# Shaping a minibinder for glycine cleavage system H protein

The target is glycine cleavage system H protein from Actinomycetes.

Target sequence: MSVPRHLRYTWDHEWLVVHEGNATVGITAFAAQALGDVVNLRLPEVGTWVEAGESCGEIESLTAVSGLYAPASGRVLEVNTALADDPGAVKAAPYTGGWLFRLRVENIAGALSADAYAAHCAHTQGDRR

Starting binder: MTKEEKEKEMKKLIKEFADIYEPGDDDEKMTVAHARVIDFAVEHPEEQKDLFKRLNKELAKLQ

Predicted complex (target, then binder):
Amino acid sequence: MSVPRHLRYTWDHEWLVVHEGNATVGITAFAAQALGDVVNLRLPEVGTWVEAGESCGEIESLTAVSGLYAPASGRVLEVNTALADDPGAVKAAPYTGGWLFRLRVENIAGALSADAYAAHCAHTQGDRR
Amino acid sequence: MTKEEKEKEMKKLIKEFADIYEPGDDDEKMTVAHARVIDFAVEHPEEQKDLFKRLNKELAKLQ
């Protein structure tokens, strides 16, 4: 599964694009495929502080509910309001229209390169815990 | 921003993203192009659905 090289990643299968101190956050195609058809989202509230590694929302699919974890500490600037009417975009286009929220970054926890994240995915598939 | 100005900017953003996407040889340019597409979607939420639909259509041509 393709892992865009320009993005930064987390161990929790989230991606970030960071530009001028702002991070846009989503889940990877790997995570989206594992979740299946996304039907609902609880995104963090604009203006609130999120702490790296802590739960800040949820993603609900037909078969599972998964936590959304802040990949960085910072204040939430925007959320993707289009997902309320089209949550399937998370799976259909996880790196583009499926973006989740944006924050003003204070601290990024444990960001992985695309190569390191791809290695993480390969070990996860071979060693399902 | 007028409707004509938004259309011109969308075409530019889509082209810049798509032109560098497939080779993937300039991560900094790709980061900037990606962030700018999201910036536009945030600033113009009424255009977001059309923007990403058109972007994904262009990216599909690169397969």

Every structure and binding effect here is computed rather than measured.

## The contact faces of helices 2 and 3

Problem: Does T31I+Q48S weaken or strengthen association with the target?

Solution: It is predicted to strengthen it. Binder Ile31 gives up threonine's hydrogen bond to the target's His6 backbone but packs against His6 and His19 as well as Val17. Ser48 loses glutamine's hydrogen bonds to target Asn80 and Trp99. The added packing may outweigh these losses. This mutant becomes the working design.

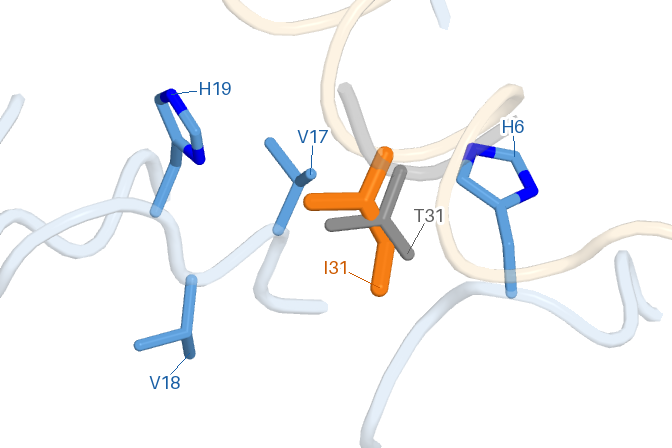
T31I, with the old side chain gray, the new one orange, and target His6, Val17 and His19 blue. Throughout, dashed lines are the polar contacts of just the one model drawn; the description keeps to bonds found in a majority of the models.

Problem: Does I38V+S48Y+K49Y+F52I make a better binder?

Solution: No, a far worse one is predicted, with no reliable placement. Binder Ile38 and Phe52 both rest against target Trp99, so shrinking them may loosen a hydrophobic cluster.

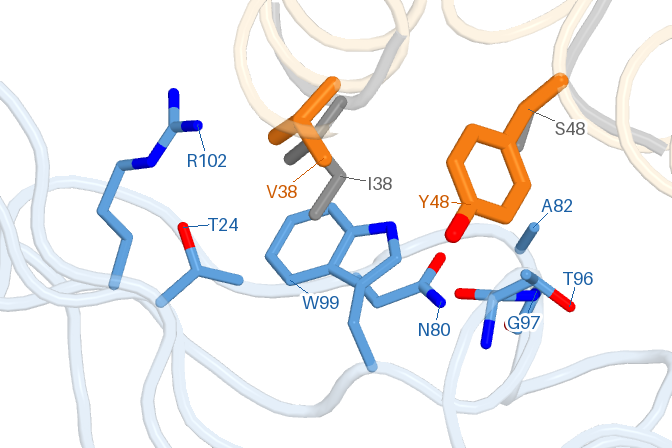
I38V+S48Y overlaid on the earlier pose, near target Asn80, Trp99 and Arg102.

Problem: Is binding impaired by D27S+I38Y?

Solution: Yes, severely in the prediction, and the pose is uncertain. Serine cannot keep Asp27's salt bridge to target Arg5, and tyrosine may be too bulky for Ile38's place beside target Thr24, Trp99 and Arg102.

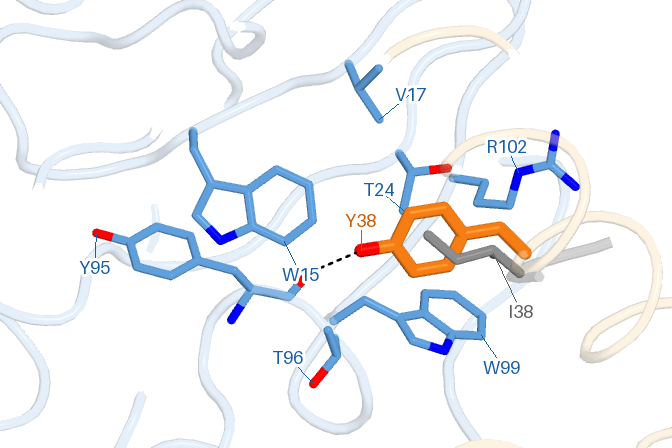
I38Y near target Thr24, Trp99 and Arg102.

Problem: How does K49L+N56D change affinity?

Solution: It is predicted to stay about level. Binder position 49 still only grazes target Asp86, and Asp56, like asparagine, hydrogen-bonds to target Thr96. The working design stands.

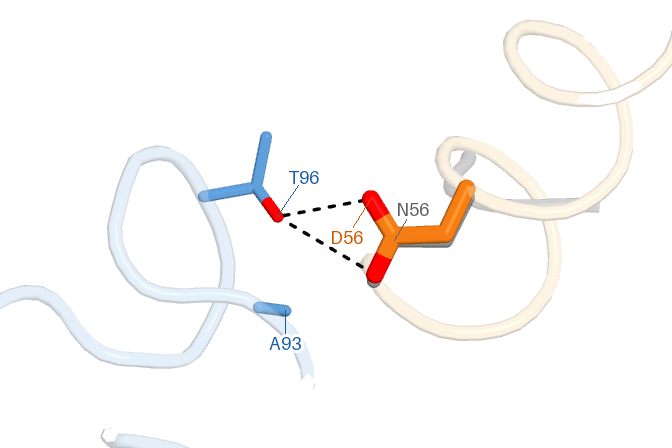
N56D near target Ala93 and Thr96.

Problem: Does D39S+P45G+F52S+L55F outperform the working design?

Solution: No, it is predicted to fall far short, without a dependable pose. It removes the charge that pairs with target Arg102 and the ring that covers target Thr96, Gly97 and Trp99. Either loss could matter.

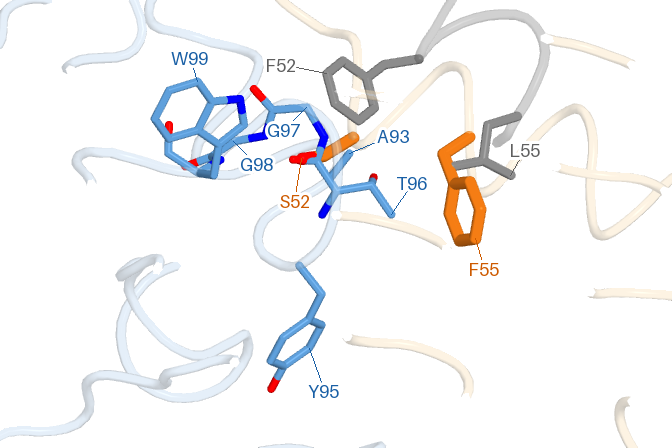
F52S+L55F overlaid on the earlier pose, near target Thr96, Gly97 and Trp99.

Problem: Does V42Y+F52H bind less well than the working design?

Solution: Yes, far less well in the model, which cannot place it reliably. Both original side chains touch target Trp99, which may be poorly served by a bulky tyrosine and a more polar histidine.

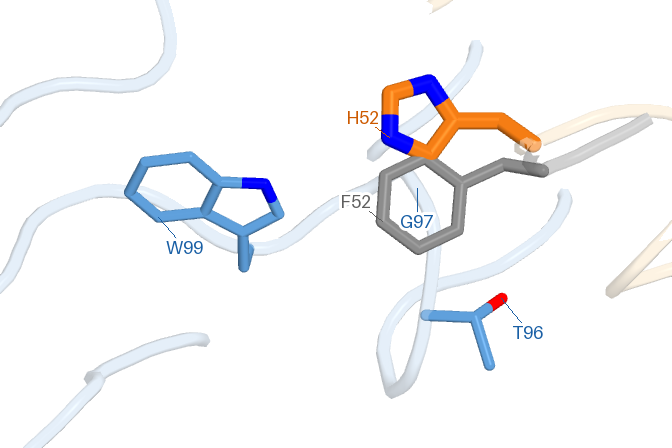
F52H overlaid on the earlier pose, near target Thr96, Gly97 and Trp99.

Problem: Does D27E+M30V+D39P+V42N weaken or strengthen association?

Solution: It greatly weakens predicted association and leaves the pose unresolved. Proline removes the salt bridge to target Arg102 and may distort helix 2, while asparagine makes a nonpolar neighbour of target Trp99 polar.

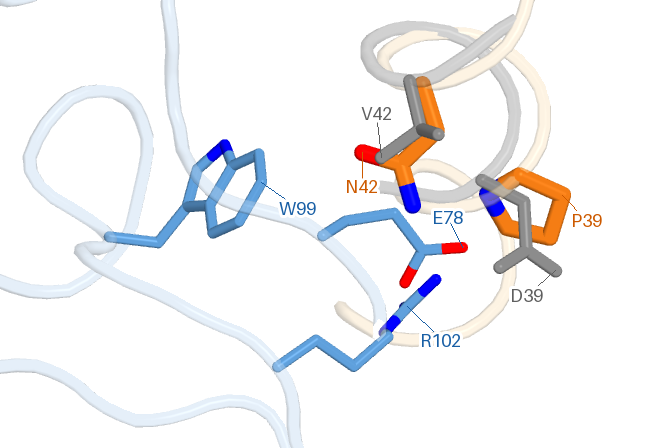
D39P+V42N overlaid on the earlier pose, near target Glu78, Trp99 and Arg102.

## Around target Arg5 and His6

Problem: Does I20T+I31R+N56D+K57E make a better binder?

Solution: Yes, by prediction. Binder Arg31 restores the hydrogen bond to the target's His6 backbone while still packing against His6 and Val17. Its long stem and polar tip may combine the merits of isoleucine and threonine, though no change is isolated. Asp56 keeps the bond to target Thr96, positions 20 and 57 make no lasting contact, and Asp27 loses its salt bridge to target Arg5. All four changes carry forward.

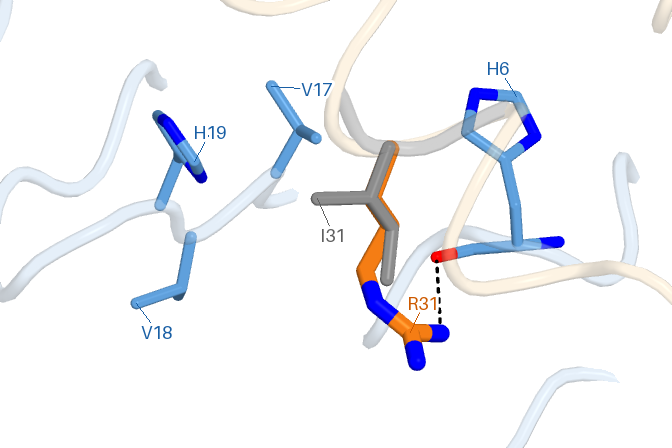
I31R near target His6, Val17 and His19.

Problem: Is binding impaired by P23A+D27N?

Solution: Not at all; predicted binding is enhanced. Binder Asn27 lies against target Arg5 and His6, where aspartate reached only His6. Position 23 makes no lasting contact, although replacing proline could affect the backbone. Both changes are kept.

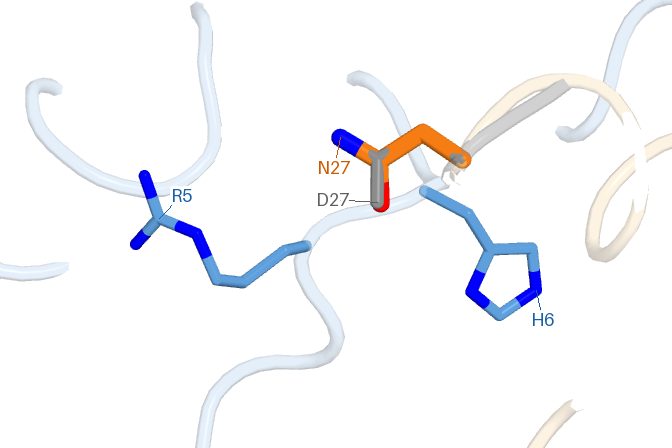
D27N near target Arg5 and His6.

## The target's Thr96–Trp99 loop and His6 edge

Problem: How does I38T+F52Y change affinity?

Solution: It probably leaves it unchanged, as modelled. Binder Tyr52 preserves the ring's packing and adds a hydrogen bond to target Trp99. However, Thr38 no longer reaches target Thr24, and Ala35 loses a backbone hydrogen bond to target Arg102. Gains and losses may cancel, and neither change is kept.

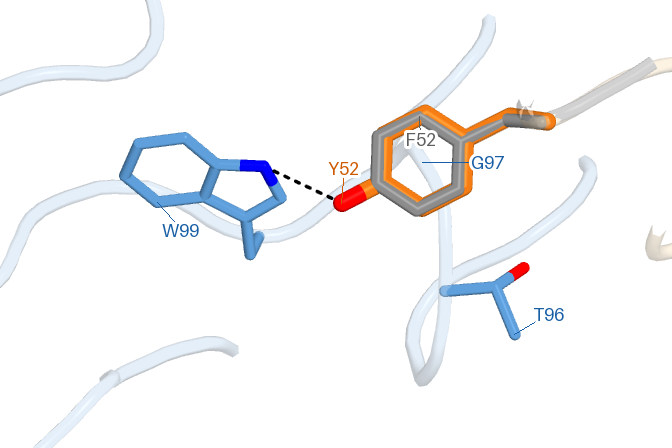
F52Y near target Thr96, Gly97 and Trp99.

Problem: Does N27E+D56S outperform the working design?

Solution: No, it underperforms badly in the prediction. Binder Glu27 gains a salt bridge to target Arg5 and Phe17 now meets target Thr96, but the shorter Ser56 loses its hydrogen bond to that threonine. This bond may be worth more than the added contacts.

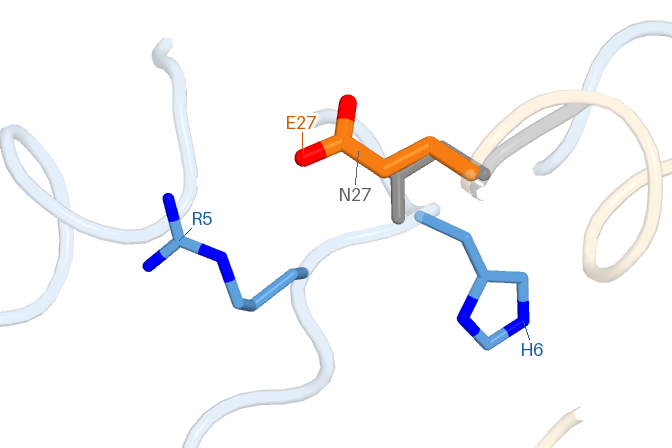
N27E near target Arg5 and His6.

Problem: Does M30Q+D56W bind less well than the working design?

Solution: Yes, computed binding is far weaker. Binder Gln30 still touches target His6, but Trp56 abandons target Thr96 and merely brushes Ala92. The hydrogen bonds from binder Arg31 and Ala35 also disappear, which a new one from Asn27 to the target's Arg5 backbone apparently cannot offset.

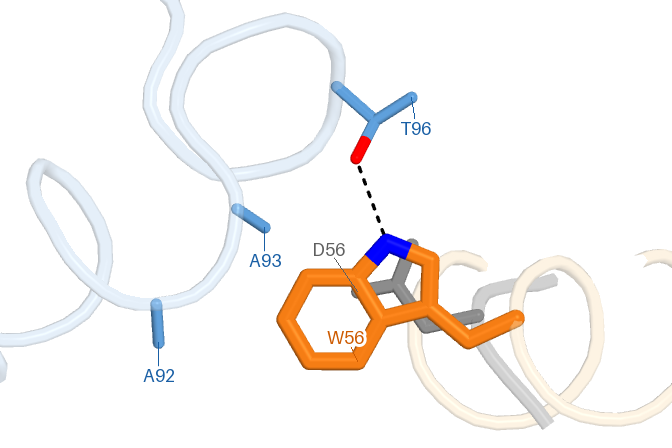
D56W near target Ala92, Ala93 and Thr96.

Problem: Does K12R+R31I+I38V+F52A weaken or strengthen association?

Solution: It sharply weakens modelled association, and the binder shifts. Ala52 touches target Ala93 instead of Thr96, Gly97 and Trp99. Val38 leaves target Thr24 and Arg102, Ile31 loses the bond to target His6, and position 12 stays out of contact. The smaller side chains at 38 and 52 may fail to hold the helices in position.

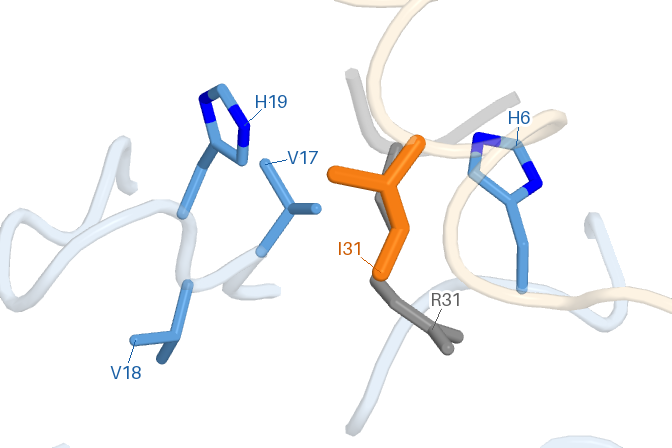
R31I near target His6, Val17 and His19.

## Across the interface, from target Arg102 to Trp15

Problem: Does I38R+K49I make a better binder?

Solution: No, a much worse one is expected, and no trustworthy pose emerges. Binder Lys49 is peripheral, so the likelier cause is a long, positive Arg38 crowding or repelling target Arg102.

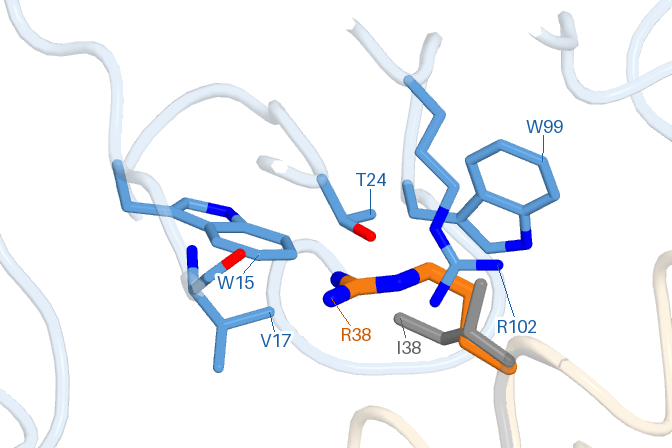
I38R overlaid on the earlier pose, near target Thr24, Trp99 and Arg102.

Problem: Is binding impaired by S48V+D56H?

Solution: Yes, predicted binding is impaired. Binder position 48 still skims target Ala82, and His56 retains the bond to target Thr96, so these contacts do not explain the drop. Binder Phe52 parts from target Trp99, which might.

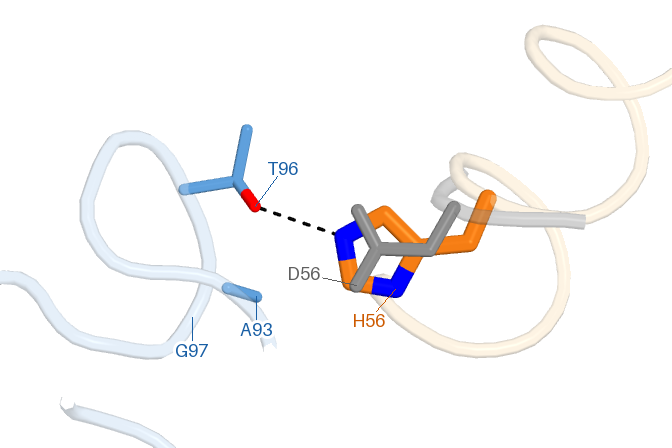
D56H near target Ala93, Thr96 and Gly97.

Problem: How does R31N+V32F+I38D+D39Q change affinity?

Solution: It lowers predicted affinity steeply, leaving no credible pose. Binder Asp38 would put a charge against target Trp99, and neutral Gln39 cannot form a salt bridge with target Arg102. The changes facing target His6 and His19 may also contribute.

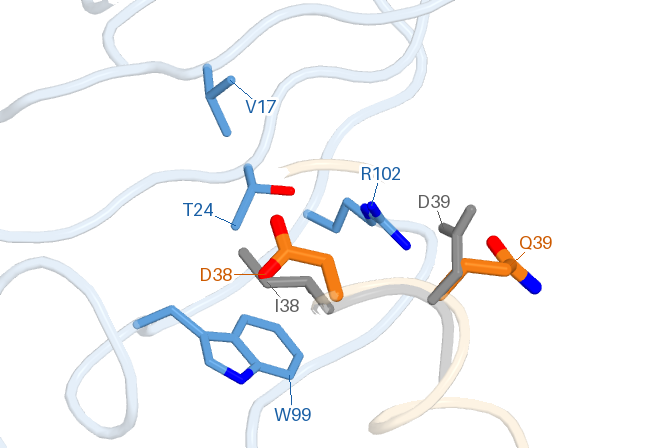
I38D+D39Q overlaid on the earlier pose, near target Thr24, Trp99 and Arg102.

Problem: Does N27S+A35V+D39S+F52H outperform the working design?

Solution: No, it is predicted to underperform. Binder Ser27 scarcely reaches target His6, Ser39 trades the salt bridge with target Arg102 for a hydrogen bond, and His52 loses target Trp99. New contacts, including Val35 against target Val17, seem insufficient to compensate.

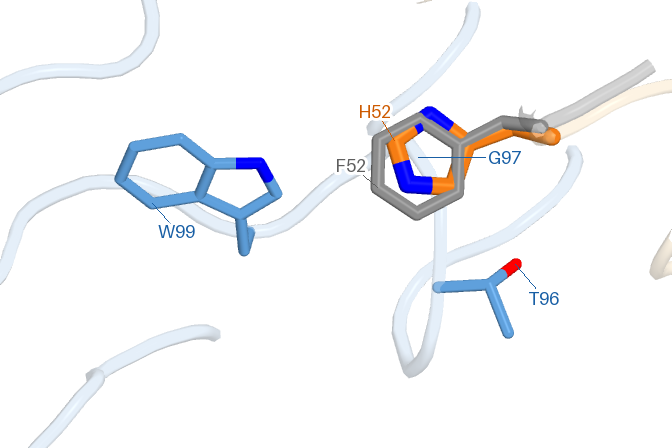
F52H near target Thr96, Gly97 and Trp99.

Problem: Does M30Q+H34W bind less well than the working design?

Solution: Yes, far less well by prediction. Binder His34 hydrogen-bonds to the target's His6 and Tyr95 backbone while nestling against Trp15 and Val17. Tryptophan loses both bonds and touches only target Val17 and Thr96, and binder Arg31 and Ala35 lose their hydrogen bonds too. The larger ring probably fits poorly, although Gln30, still against target His6, may share the blame.

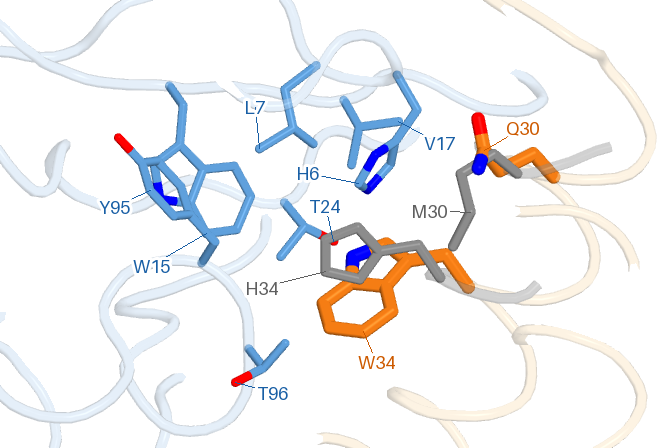
M30Q+H34W near target His6, Trp15, Val17 and Tyr95.

## What this target wants from a binder

The best design carries I20T+P23A+D27N+T31R+Q48S+N56D+K57E. It is predicted to bind far better than the start, with a confidently modelled interface.

Final sequence: MTKEEKEKEMKKLIKEFADTYEAGDDNEKMRVAHARVIDFAVEHPEESKDLFKRLDEELAKLQ

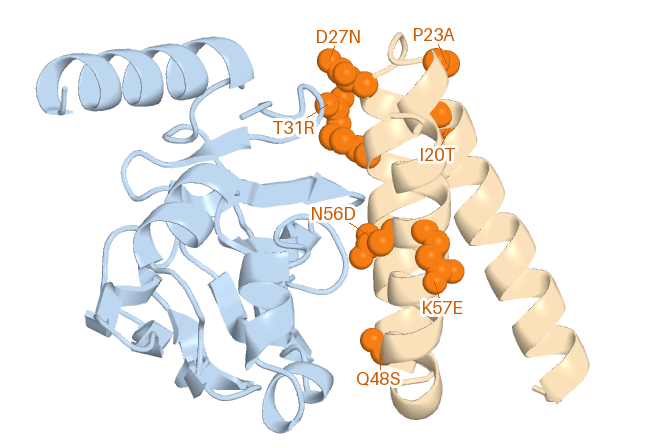
The final complex, with the target pale blue, the binder pale orange and side chains that differ from the start as orange spheres.

Every mutant combines changes, so preferences at single positions are inferences. The predictions favor a hydrophobic cluster of binder Ile38, Val42 and Phe52 around target Trp99, with Leu55 against target Thr96. Position 38 suits a medium, branched side chain and position 52 a six-membered aromatic ring; threonine and tyrosine are tolerated there together.

Around target His6, they favor histidine at binder position 34 and arginine at 31, each combining packing with hydrogen bonding, supported by Met30 and a neutral Asn27. They also favor Asp39 opposite target Arg102, and aspartate or asparagine at 56 to hydrogen-bond with target Thr96.

The predictions argue against bulky or charged residues at 38, small residues or histidine at 52, a larger ring at 34, proline within helix 2, and giving up the hydrogen bond at 56.